Designing a minibinder against ExbD/TolR

The binder covers a mixed surface on the biopolymer transport protein ExbD/TolR from Nannocystis: exposed strands, the helix beside them, a proline-rich loop and part of another helix. The binder itself has three helices, and its first and third make most of the contacts.

Target sequence: MLAGMPRPRALLLGLWLPLLACDSKAVEAQTAHIQALEGRLQRVEAEAAALTARVKLLEDERLRQPPPQPPAGAAANIVVEVTADGLRVGDETVDLDRFQALLRERLVARPDLSLHVKADTSVEYARVIEVMDRAKAAGVAKIAMVADPALKR

Starting binder sequence: SPEEEREFRRASLEFMRWLVGKFIKEIKGITEEEKEELRRMMRDYERDFDEGKYDDEEAFDRMKDEFFDRIKAMHRRIERRRRRAQ

A model of the two together, with the target as the first chain:
Amino acid sequence: MLAGMPRPRALLLGLWLPLLACDSKAVEAQTAHIQALEGRLQRVEAEAAALTARVKLLEDERLRQPPPQPPAGAAANIVVEVTADGLRVGDETVDLDRFQALLRERLVARPDLSLHVKADTSVEYARVIEVMDRAKAAGVAKIAMVADPALKR
Amino acid sequence: SPEEEREFRRASLEFMRWLVGKFIKEIKGITEEEKEELRRMMRDYERDFDEGKYDDEEAFDRMKDEFFDRIKAMHRRIERRRRRAQ
């Protein structure tokens, strides 16, 4: 008999308990979903870090490899051999001042002169920069640079 | 020949990469951020070379000048920092 609702507040509380339980289960399901996504994010982040580390290793290996030797230049080329002991142009050993003067002399005759710089692989960075600076100061526009392990012989 | 010129420019680019490797190894006080800056610089030059942006010899020569200016500027920046740290 429906007069058995003398406490409608009790029935309303009963109806709201399943509603509250539904909200709790939805929260639990969403929490589990968030945790799964966090796990997937962590795996993706770990994979990205591993790939980044691998790329850096490969780049460092490439940086250590000596470059291939280019083909011989045109007949108008001048070659300077750079070693720890000094500079050589042809059979002449030169210092940096003589090198710059020699290039200036040759540029009068051939303004389109190409310079090839052959550096011993043991030559310090600063030595290569000094040679480059002097060639540019002499006015050489075309400079090709190579590393040549054979120069140590 | 145009093919020989391209090979020669490629060899020059490879030398620049090797010189960056020497810079990273030899220059005292270089930071990991500075090493990455140099790696990125070389990646960008190599990409632009492969895309044909340096097929013109004048463009390639300007890139070489830029490279040497940038690497010397970084060297000066590192040296100033080292002197102040004494």

Every structure and binding outcome here is computed, and none has been measured. Each mutant is built on the current lead, the best design so far, and compared with it. Mutations are always in the binder.

If Lys22→Ser + Glu57→Gln were made, would you expect a stronger or weaker binder? Weaker, by prediction. Lys22, in the first helix, hydrogen-bonds to the backbone of target Thr121 and Val123 and rests against Glu124. Serine keeps none of this, probably because it is too short, while Gln57 gives up only a faint touch on target Lys142. The starting design remains the lead.

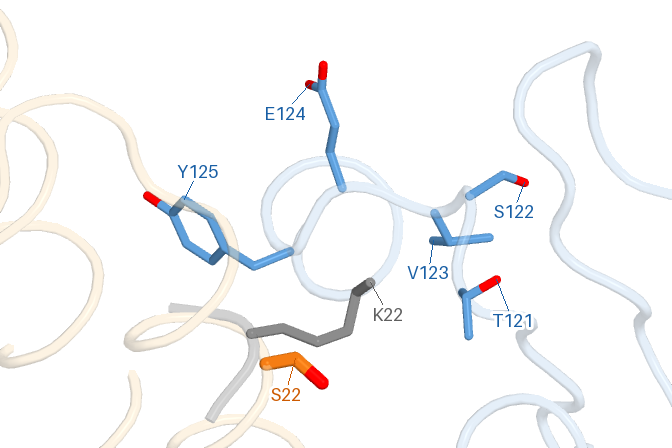
Lys22→Ser near target Thr121, Val123 and Glu124, with the old side chain gray, the new one orange and target residues blue. Here and below, any dashes link polar atoms that lie close in one sampled model; the text follows the consensus of the predictions, so the two can differ.

What word describes the predicted binding consequence of Glu14→Tyr + Phe15→Leu + Phe23→Asn? Decline, and a steep one. In the lead, Glu14 lies on target Pro67 and Pro68, Phe15 fills a hydrophobic patch around target Val128 and Met145, and Phe23 meets target Tyr125. The mutant cannot be placed reliably, so its contacts are unknown. Removing both phenylalanine rings is a plausible cause, but the mutations cannot be judged separately.

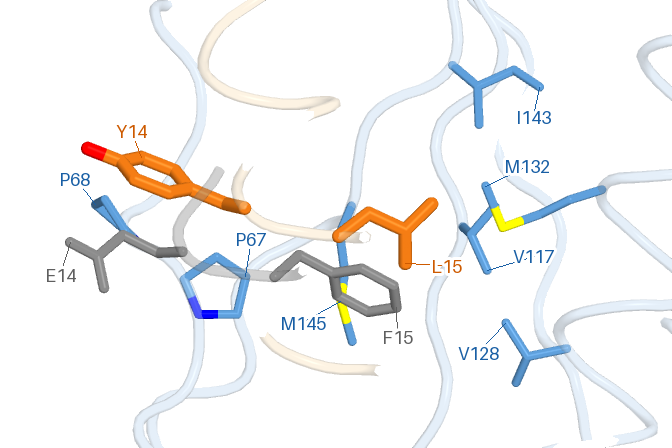
Phe15→Leu + Glu14→Tyr with target Pro67, Pro68, Val128 and Met145.

If you tried Phe8→Met + Arg43→Asp, what would you anticipate? Essentially no change in predicted binding, so the lead stays. Like the ring it replaces, Met8 lies against target Pro70 and His116, and it trades Ala144 for Pro71 and Ala74. Asp43, in the second helix, loses the salt bridge to target Glu59. Neither the ring nor that bridge appears essential.

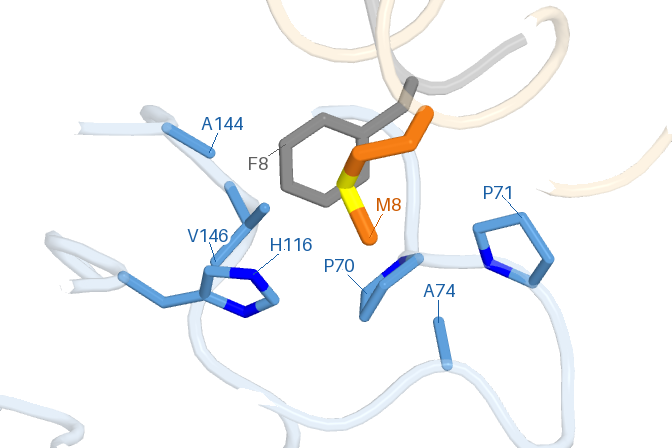
Phe8→Met with target Pro70, Pro71, Ala74, His116 and Ala144.

Is Phe15→Leu + Ile24→Phe harmful or helpful to the modelled complex? Harmful. Leu15 keeps target Met145 and picks up Met132 and Ala144, but leaves Ala119, Val128, Val146 and Ala147. Nearby, binder Trp18 and Leu19 lose contacts too. Phe24 sits more firmly on target Leu63, yet the smaller leucine probably cannot span the patch that Phe15 covers. Neither mutation is kept.

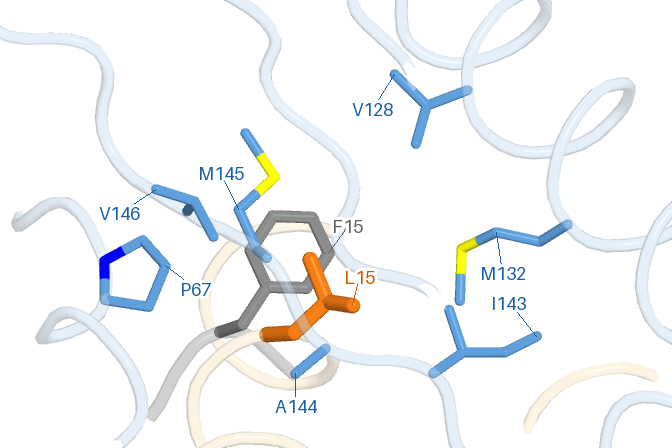
Phe15→Leu with target Val128, Met132, Ala144, Met145 and Val146.

Which bin suits Asp61→Gln + Lys64→Ile: stronger binder, weaker binder or no change? Stronger binder, as predicted, and this becomes the current lead. Both positions are in the third helix. Asp61 only grazes target Ala141, whereas the longer Gln61 lies along Lys142 and Ile143 and hydrogen-bonds to the Ile143 backbone, a job previously done by Lys64. Ile64 instead presses on target Met145. The pair seems to preserve a polar bond while adding hydrophobic packing.

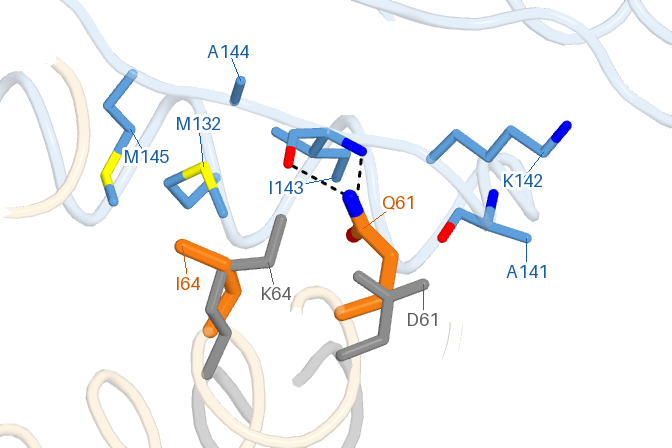
Asp61→Gln + Lys64→Ile with target Lys142, Ile143 and Met145.

Compared with the current lead, does Ile24→Glu + Ile71→Leu improve binding? Yes, predicted binding improves, and both mutations are carried forward. Glu24 drops a marginal contact with target Leu63, and Leu71 sits against target Tyr125 just as isoleucine does. Leucine's shape and preference for helices may help, but the contacts do not explain the gain.

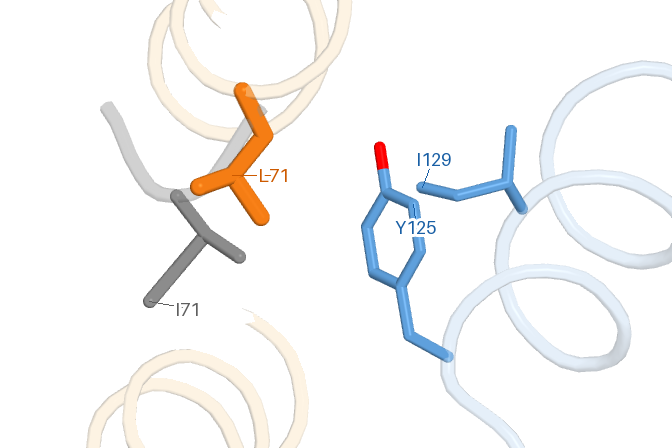
Ile71→Leu with target Tyr125 and Ile129.

Would you call Ser12→Leu + Lys22→Leu a stronger or weaker binder? Much weaker, in the prediction. In the current lead, Ser12 hydrogen-bonds to the backbone of target Met145, and Lys22 to that of Thr121 and Val123. The leucines find new partners, Leu12 on target Ile143 and Leu22 on Tyr125, but those bonds disappear. Backbone groups need polar partners, which a hydrocarbon side chain cannot supply.

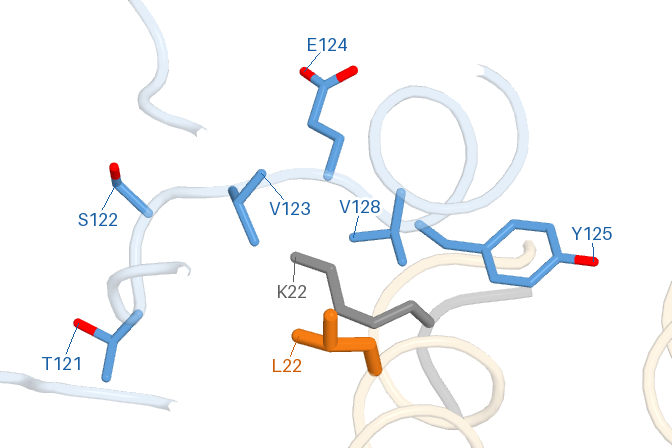
Lys22→Leu with target Thr121, Val123 and Tyr125.

What is the predicted effect of Arg10→Leu + Leu71→Val on binding? None, or close to it. Position 10 has no lasting contact with the target in either form, and the smaller Val71 still reaches target Tyr125. Position 71 seems to accept several aliphatic shapes. The lead keeps Arg10 and Leu71.

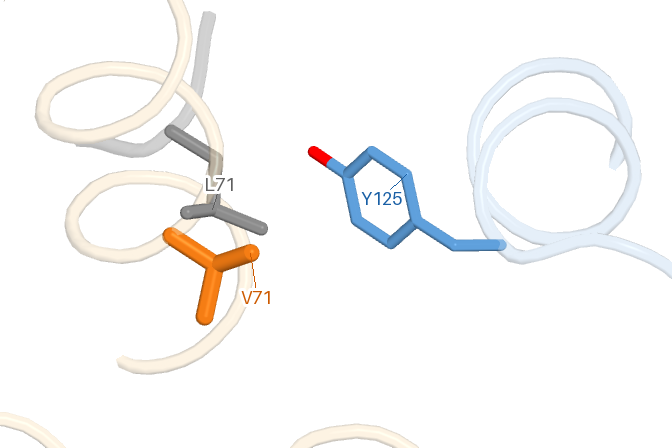
Leu71→Val beside target Tyr125.

What outcome would you anticipate from Glu57→Asp + Phe68→Tyr? A decline in predicted binding. Phe68, in the third helix, nestles among target Val128, Ile129, Met132 and Met145. Tyr68 loses Val128, and binder Met16 and Ile64 come away from target Met145. A hydroxyl may be unwelcome on so nonpolar a surface, although Asp57 also loses the light contact with target Lys142.

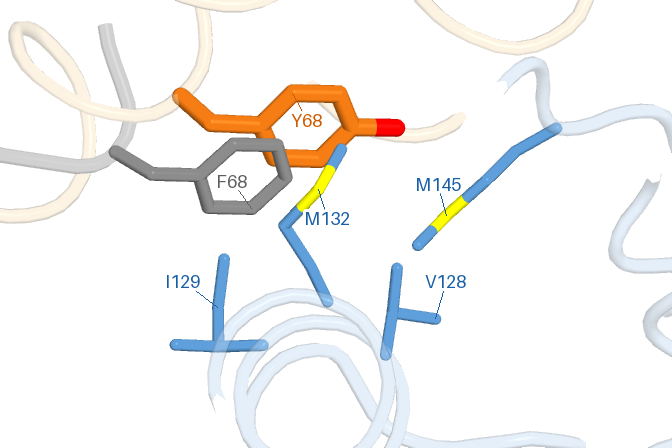
Phe68→Tyr with target Val128, Ile129, Met132 and Met145.

Does Met16→Phe + Ile64→Met + Phe68→Tyr help or harm the complex? It is predicted to harm it. All three original side chains touch target Met145, and among their replacements only Phe16 does. Met64 shifts to target Met132 and Ile143, while Tyr68 holds Val128, Ile129 and Met132. Looser enclosure of Met145 is a reasonable explanation, and the lead stands.

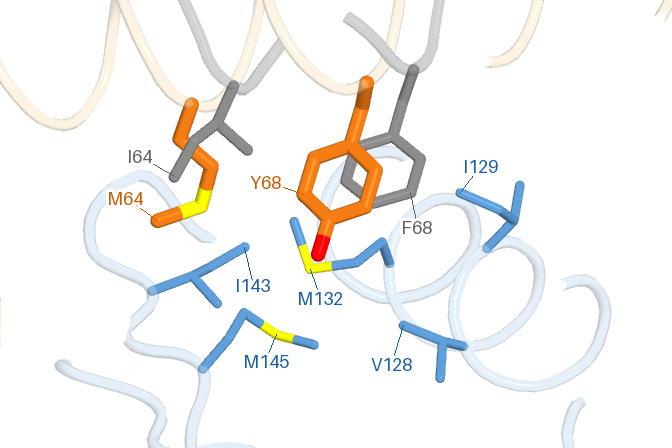
Phe68→Tyr + Ile64→Met with target Val128, Met132, Ile143 and Met145.

Where would you sort Glu7→Arg + Arg17→Glu + Glu57→Met: stronger, weaker or unchanged? With the weaker binders, by prediction. Positions 7 and 17 have no stable target contact before or after, and Met57 loses only the brush with target Lys142. The contacts offer little explanation. Altered charge patterns along the binder's helices could play a part.

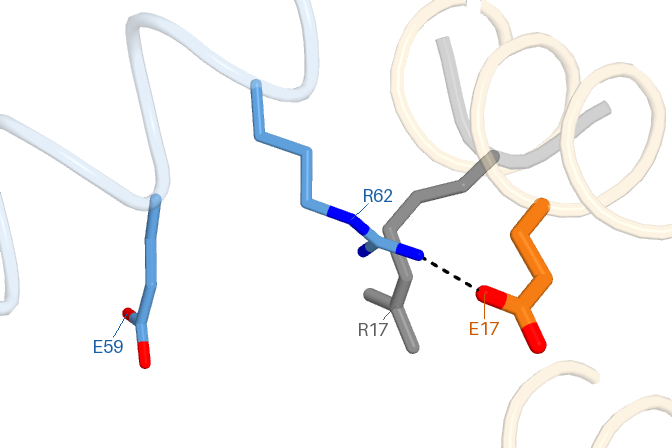
Arg17→Glu with target Glu59 and Arg62.

Does the Phe15→Tyr + Glu26→Leu mutant improve on the current lead? No, predicted binding declines sharply. Tyr15 keeps the partners of Phe15 and adds target Pro67, but brings a hydroxyl into a hydrophobic patch. Glu26 lies against target Glu124 and hydrogen-bonds to the backbone of Tyr125, and Leu26 does neither. That lost bond may be costly, because backbone amides at the start of a helix are well served by a carboxylate.

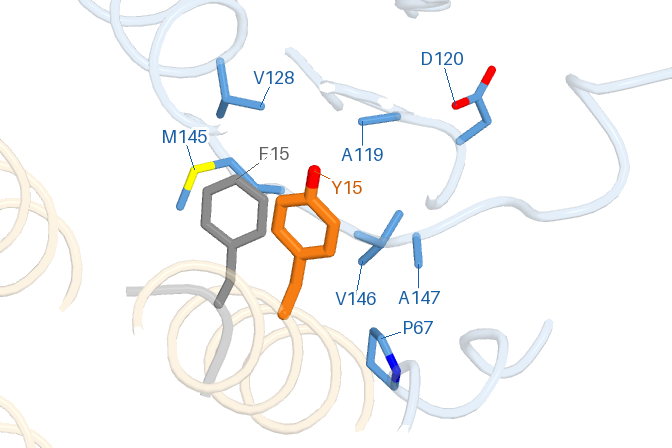
Phe15→Tyr with target Pro67, Ala119, Val128, Met145 and Ala147.

If Phe15→Tyr + Glu57→Pro were made, would the binder be stronger or weaker? It is modelled as weaker. Tyr15 stays on target Val128, Met145, Val146 and Ala147 but loses Ala119. Pro57 leaves target Lys142 and may distort the third helix. The decline is smaller than when Tyr15 comes with Leu26, which suggests that Glu26 matters in its own right.

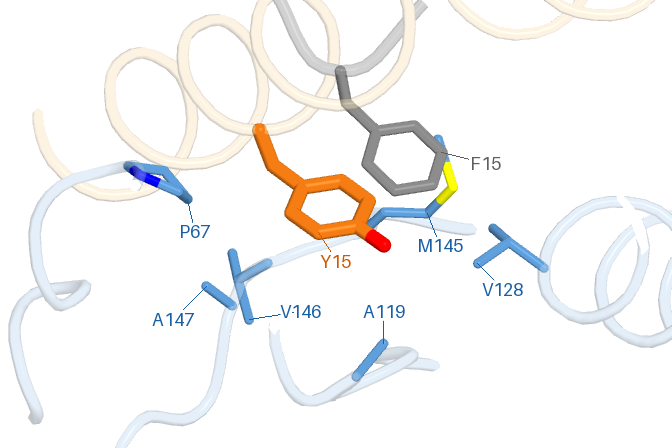
Phe15→Tyr with target Ala119, Val128, Met145, Val146 and Ala147.

What verdict fits the predicted consequence of Glu7→Lys + Phe23→Ile + Glu57→Asp? Decline, by a wide margin. Position 7 stays clear of the target, and Asp57 loses the slight touch on target Lys142. Ile23 still meets target Tyr125, but binder Leu71 no longer does, although binder His75 gains a hydrogen bond to it. A branched side chain may be a poor substitute for a flat ring against this tyrosine.

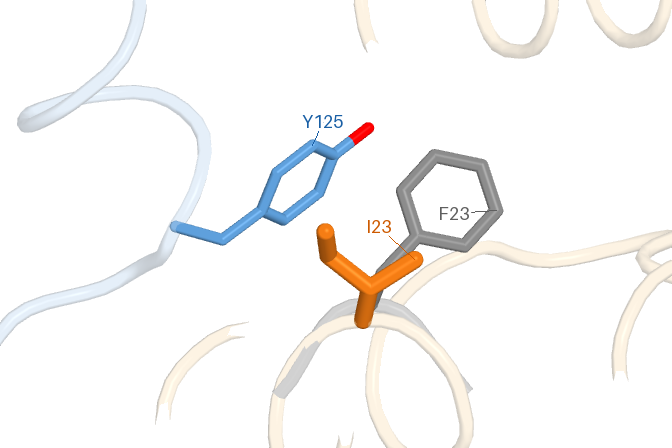
Phe23→Ile beside target Tyr125.

If you tried Ile27→Trp + His75→Val, what would you expect for binding? A large predicted decline. Ile27, in the loop after the first helix, and His75, in the third helix, both touch target Tyr125, and so do their replacements. The contacts alone therefore do not account for the result. Enlarging one wall of the pocket and shrinking another may spoil its fit around the ring.

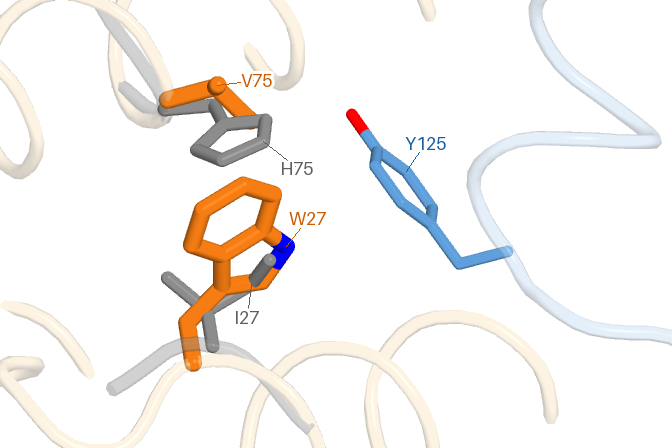
Ile27→Trp + His75→Val beside target Tyr125, with the old binder laid onto the new pose.

Is Lys22→Phe + Phe23→Val helpful or harmful? Very harmful to the predicted complex. Phe22 leans on target Thr121 but cannot make lysine's hydrogen bonds, and Val23 offers target Tyr125 less surface than a ring does. Binder Glu26 also loses its hold on target Glu124 and the Tyr125 backbone. The polar attachment to this part of the target seems to come undone, and the lead is unchanged.

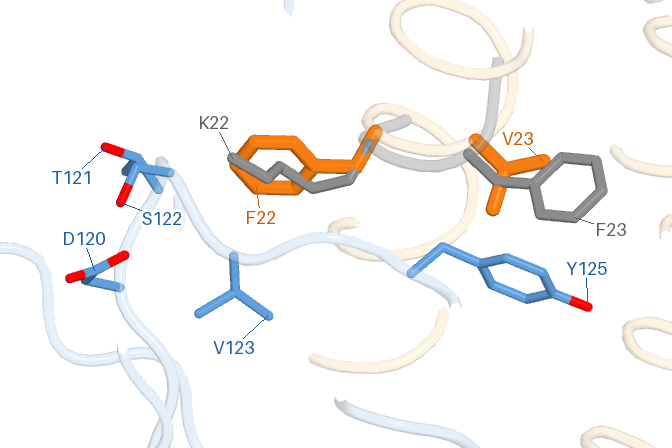
Lys22→Phe + Phe23→Val with target Thr121, Val123 and Tyr125, with the old binder laid onto the new pose.

Which bin takes Glu4→Ala + Phe8→Glu + Glu36→Ala: stronger, weaker or no change? Stronger, by prediction, and this mutant becomes the current lead. Phe8 rests on target Pro70, whereas Glu8 lies against Ala144. Positions 4 and 36 make no persistent target contact either way. Alanine favors helices, and glutamate may suit the interface's rim better than a large ring, but the contacts single out no cause.

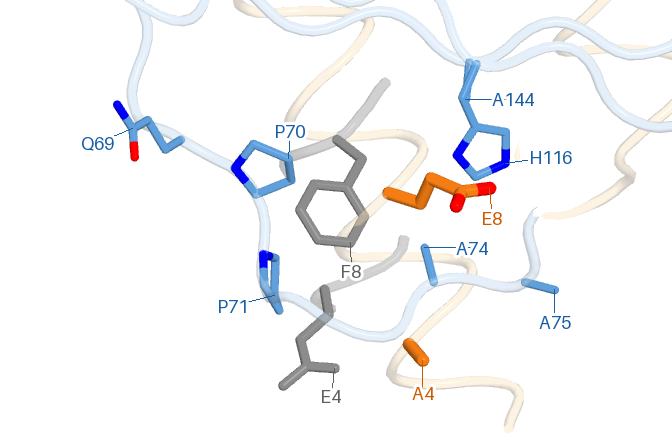
Phe8→Glu + Glu4→Ala with target Pro70, His116 and Ala144.

Against the current lead, does Glu46→Asn + Glu57→Arg + Lys72→Ser improve binding? No, predicted binding declines. Position 46 is off the interface in both forms. Glu57 lies against target Lys142, so Arg57 puts like charges together. Ser72 loses lysine's packing on target Ile129 and its salt bridge to Asp133, while the bridge to target Lys136 passes from binder Asp65 to Asp69. Both the repulsion and the lost Lys72 contacts could contribute, and none of the mutations is kept.

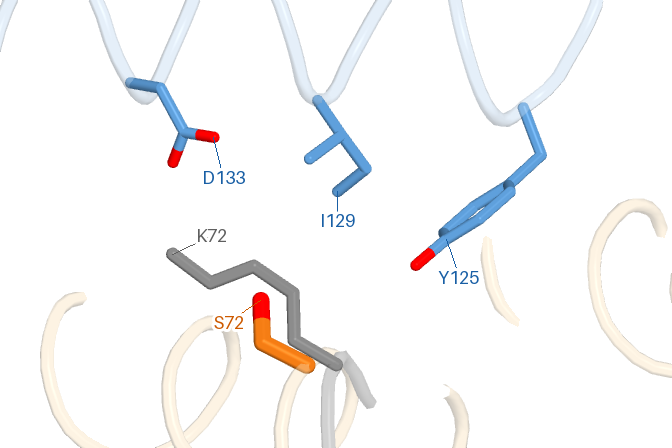
Lys72→Ser with target Tyr125, Ile129 and Asp133.

The best design overall carries Glu4→Ala + Phe8→Glu + Ile24→Glu + Glu36→Ala + Asp61→Gln + Lys64→Ile + Ile71→Leu. It is predicted to bind far better than the starting design, with a confidently modelled interface.

Final binder sequence: SPEAEREERRASLEFMRWLVGKFEKEIKGITEEEKAELRRMMRDYERDFDEGKYDDEEAFQRMIDEFFDRLKAMHRRIERRRRRAQ

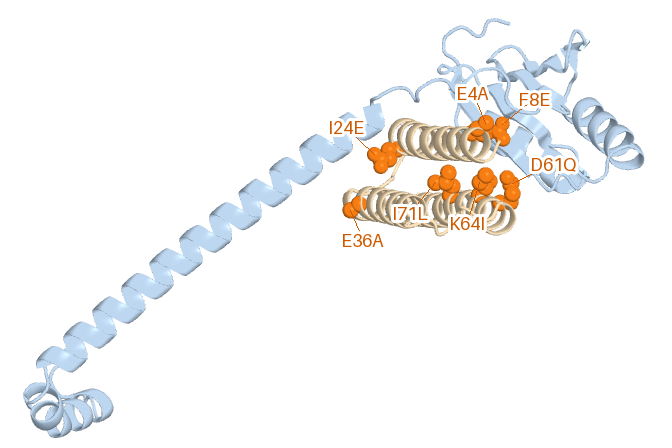
The final complex, with the target pale blue, the binder pale orange and side chains that differ from the start as orange spheres.

What does this target want from a binder? The predictions favor close hydrophobic packing at two sites, though every mutation was tested in company. Target Val128, Met145 and their neighbors are covered by binder Phe15 and Phe68, supported by Met16, Trp18 and Ile64. Target Tyr125 is enclosed by binder Leu19, Phe23, Ile27, His75 and an aliphatic residue at 71.

Around these sites, the predictions favor polar side chains that reach the target's backbone: Ser12 to Met145, Lys22 to Thr121 and Val123, Glu26 to Tyr125, and Gln61 to Ile143. They also favor complementary charges, with binder Lys72 facing target Asp133, Asp65 facing Lys136, and Glu57 beside Lys142. Binder position 8 is more forgiving and needs no ring.

The changes they disfavor are leucine or tyrosine at binder position 15, tyrosine at 68, smaller side chains at 23, a positive charge at 57, and swapping a backbone hydrogen bond for hydrophobic bulk at 12, 22 or 26.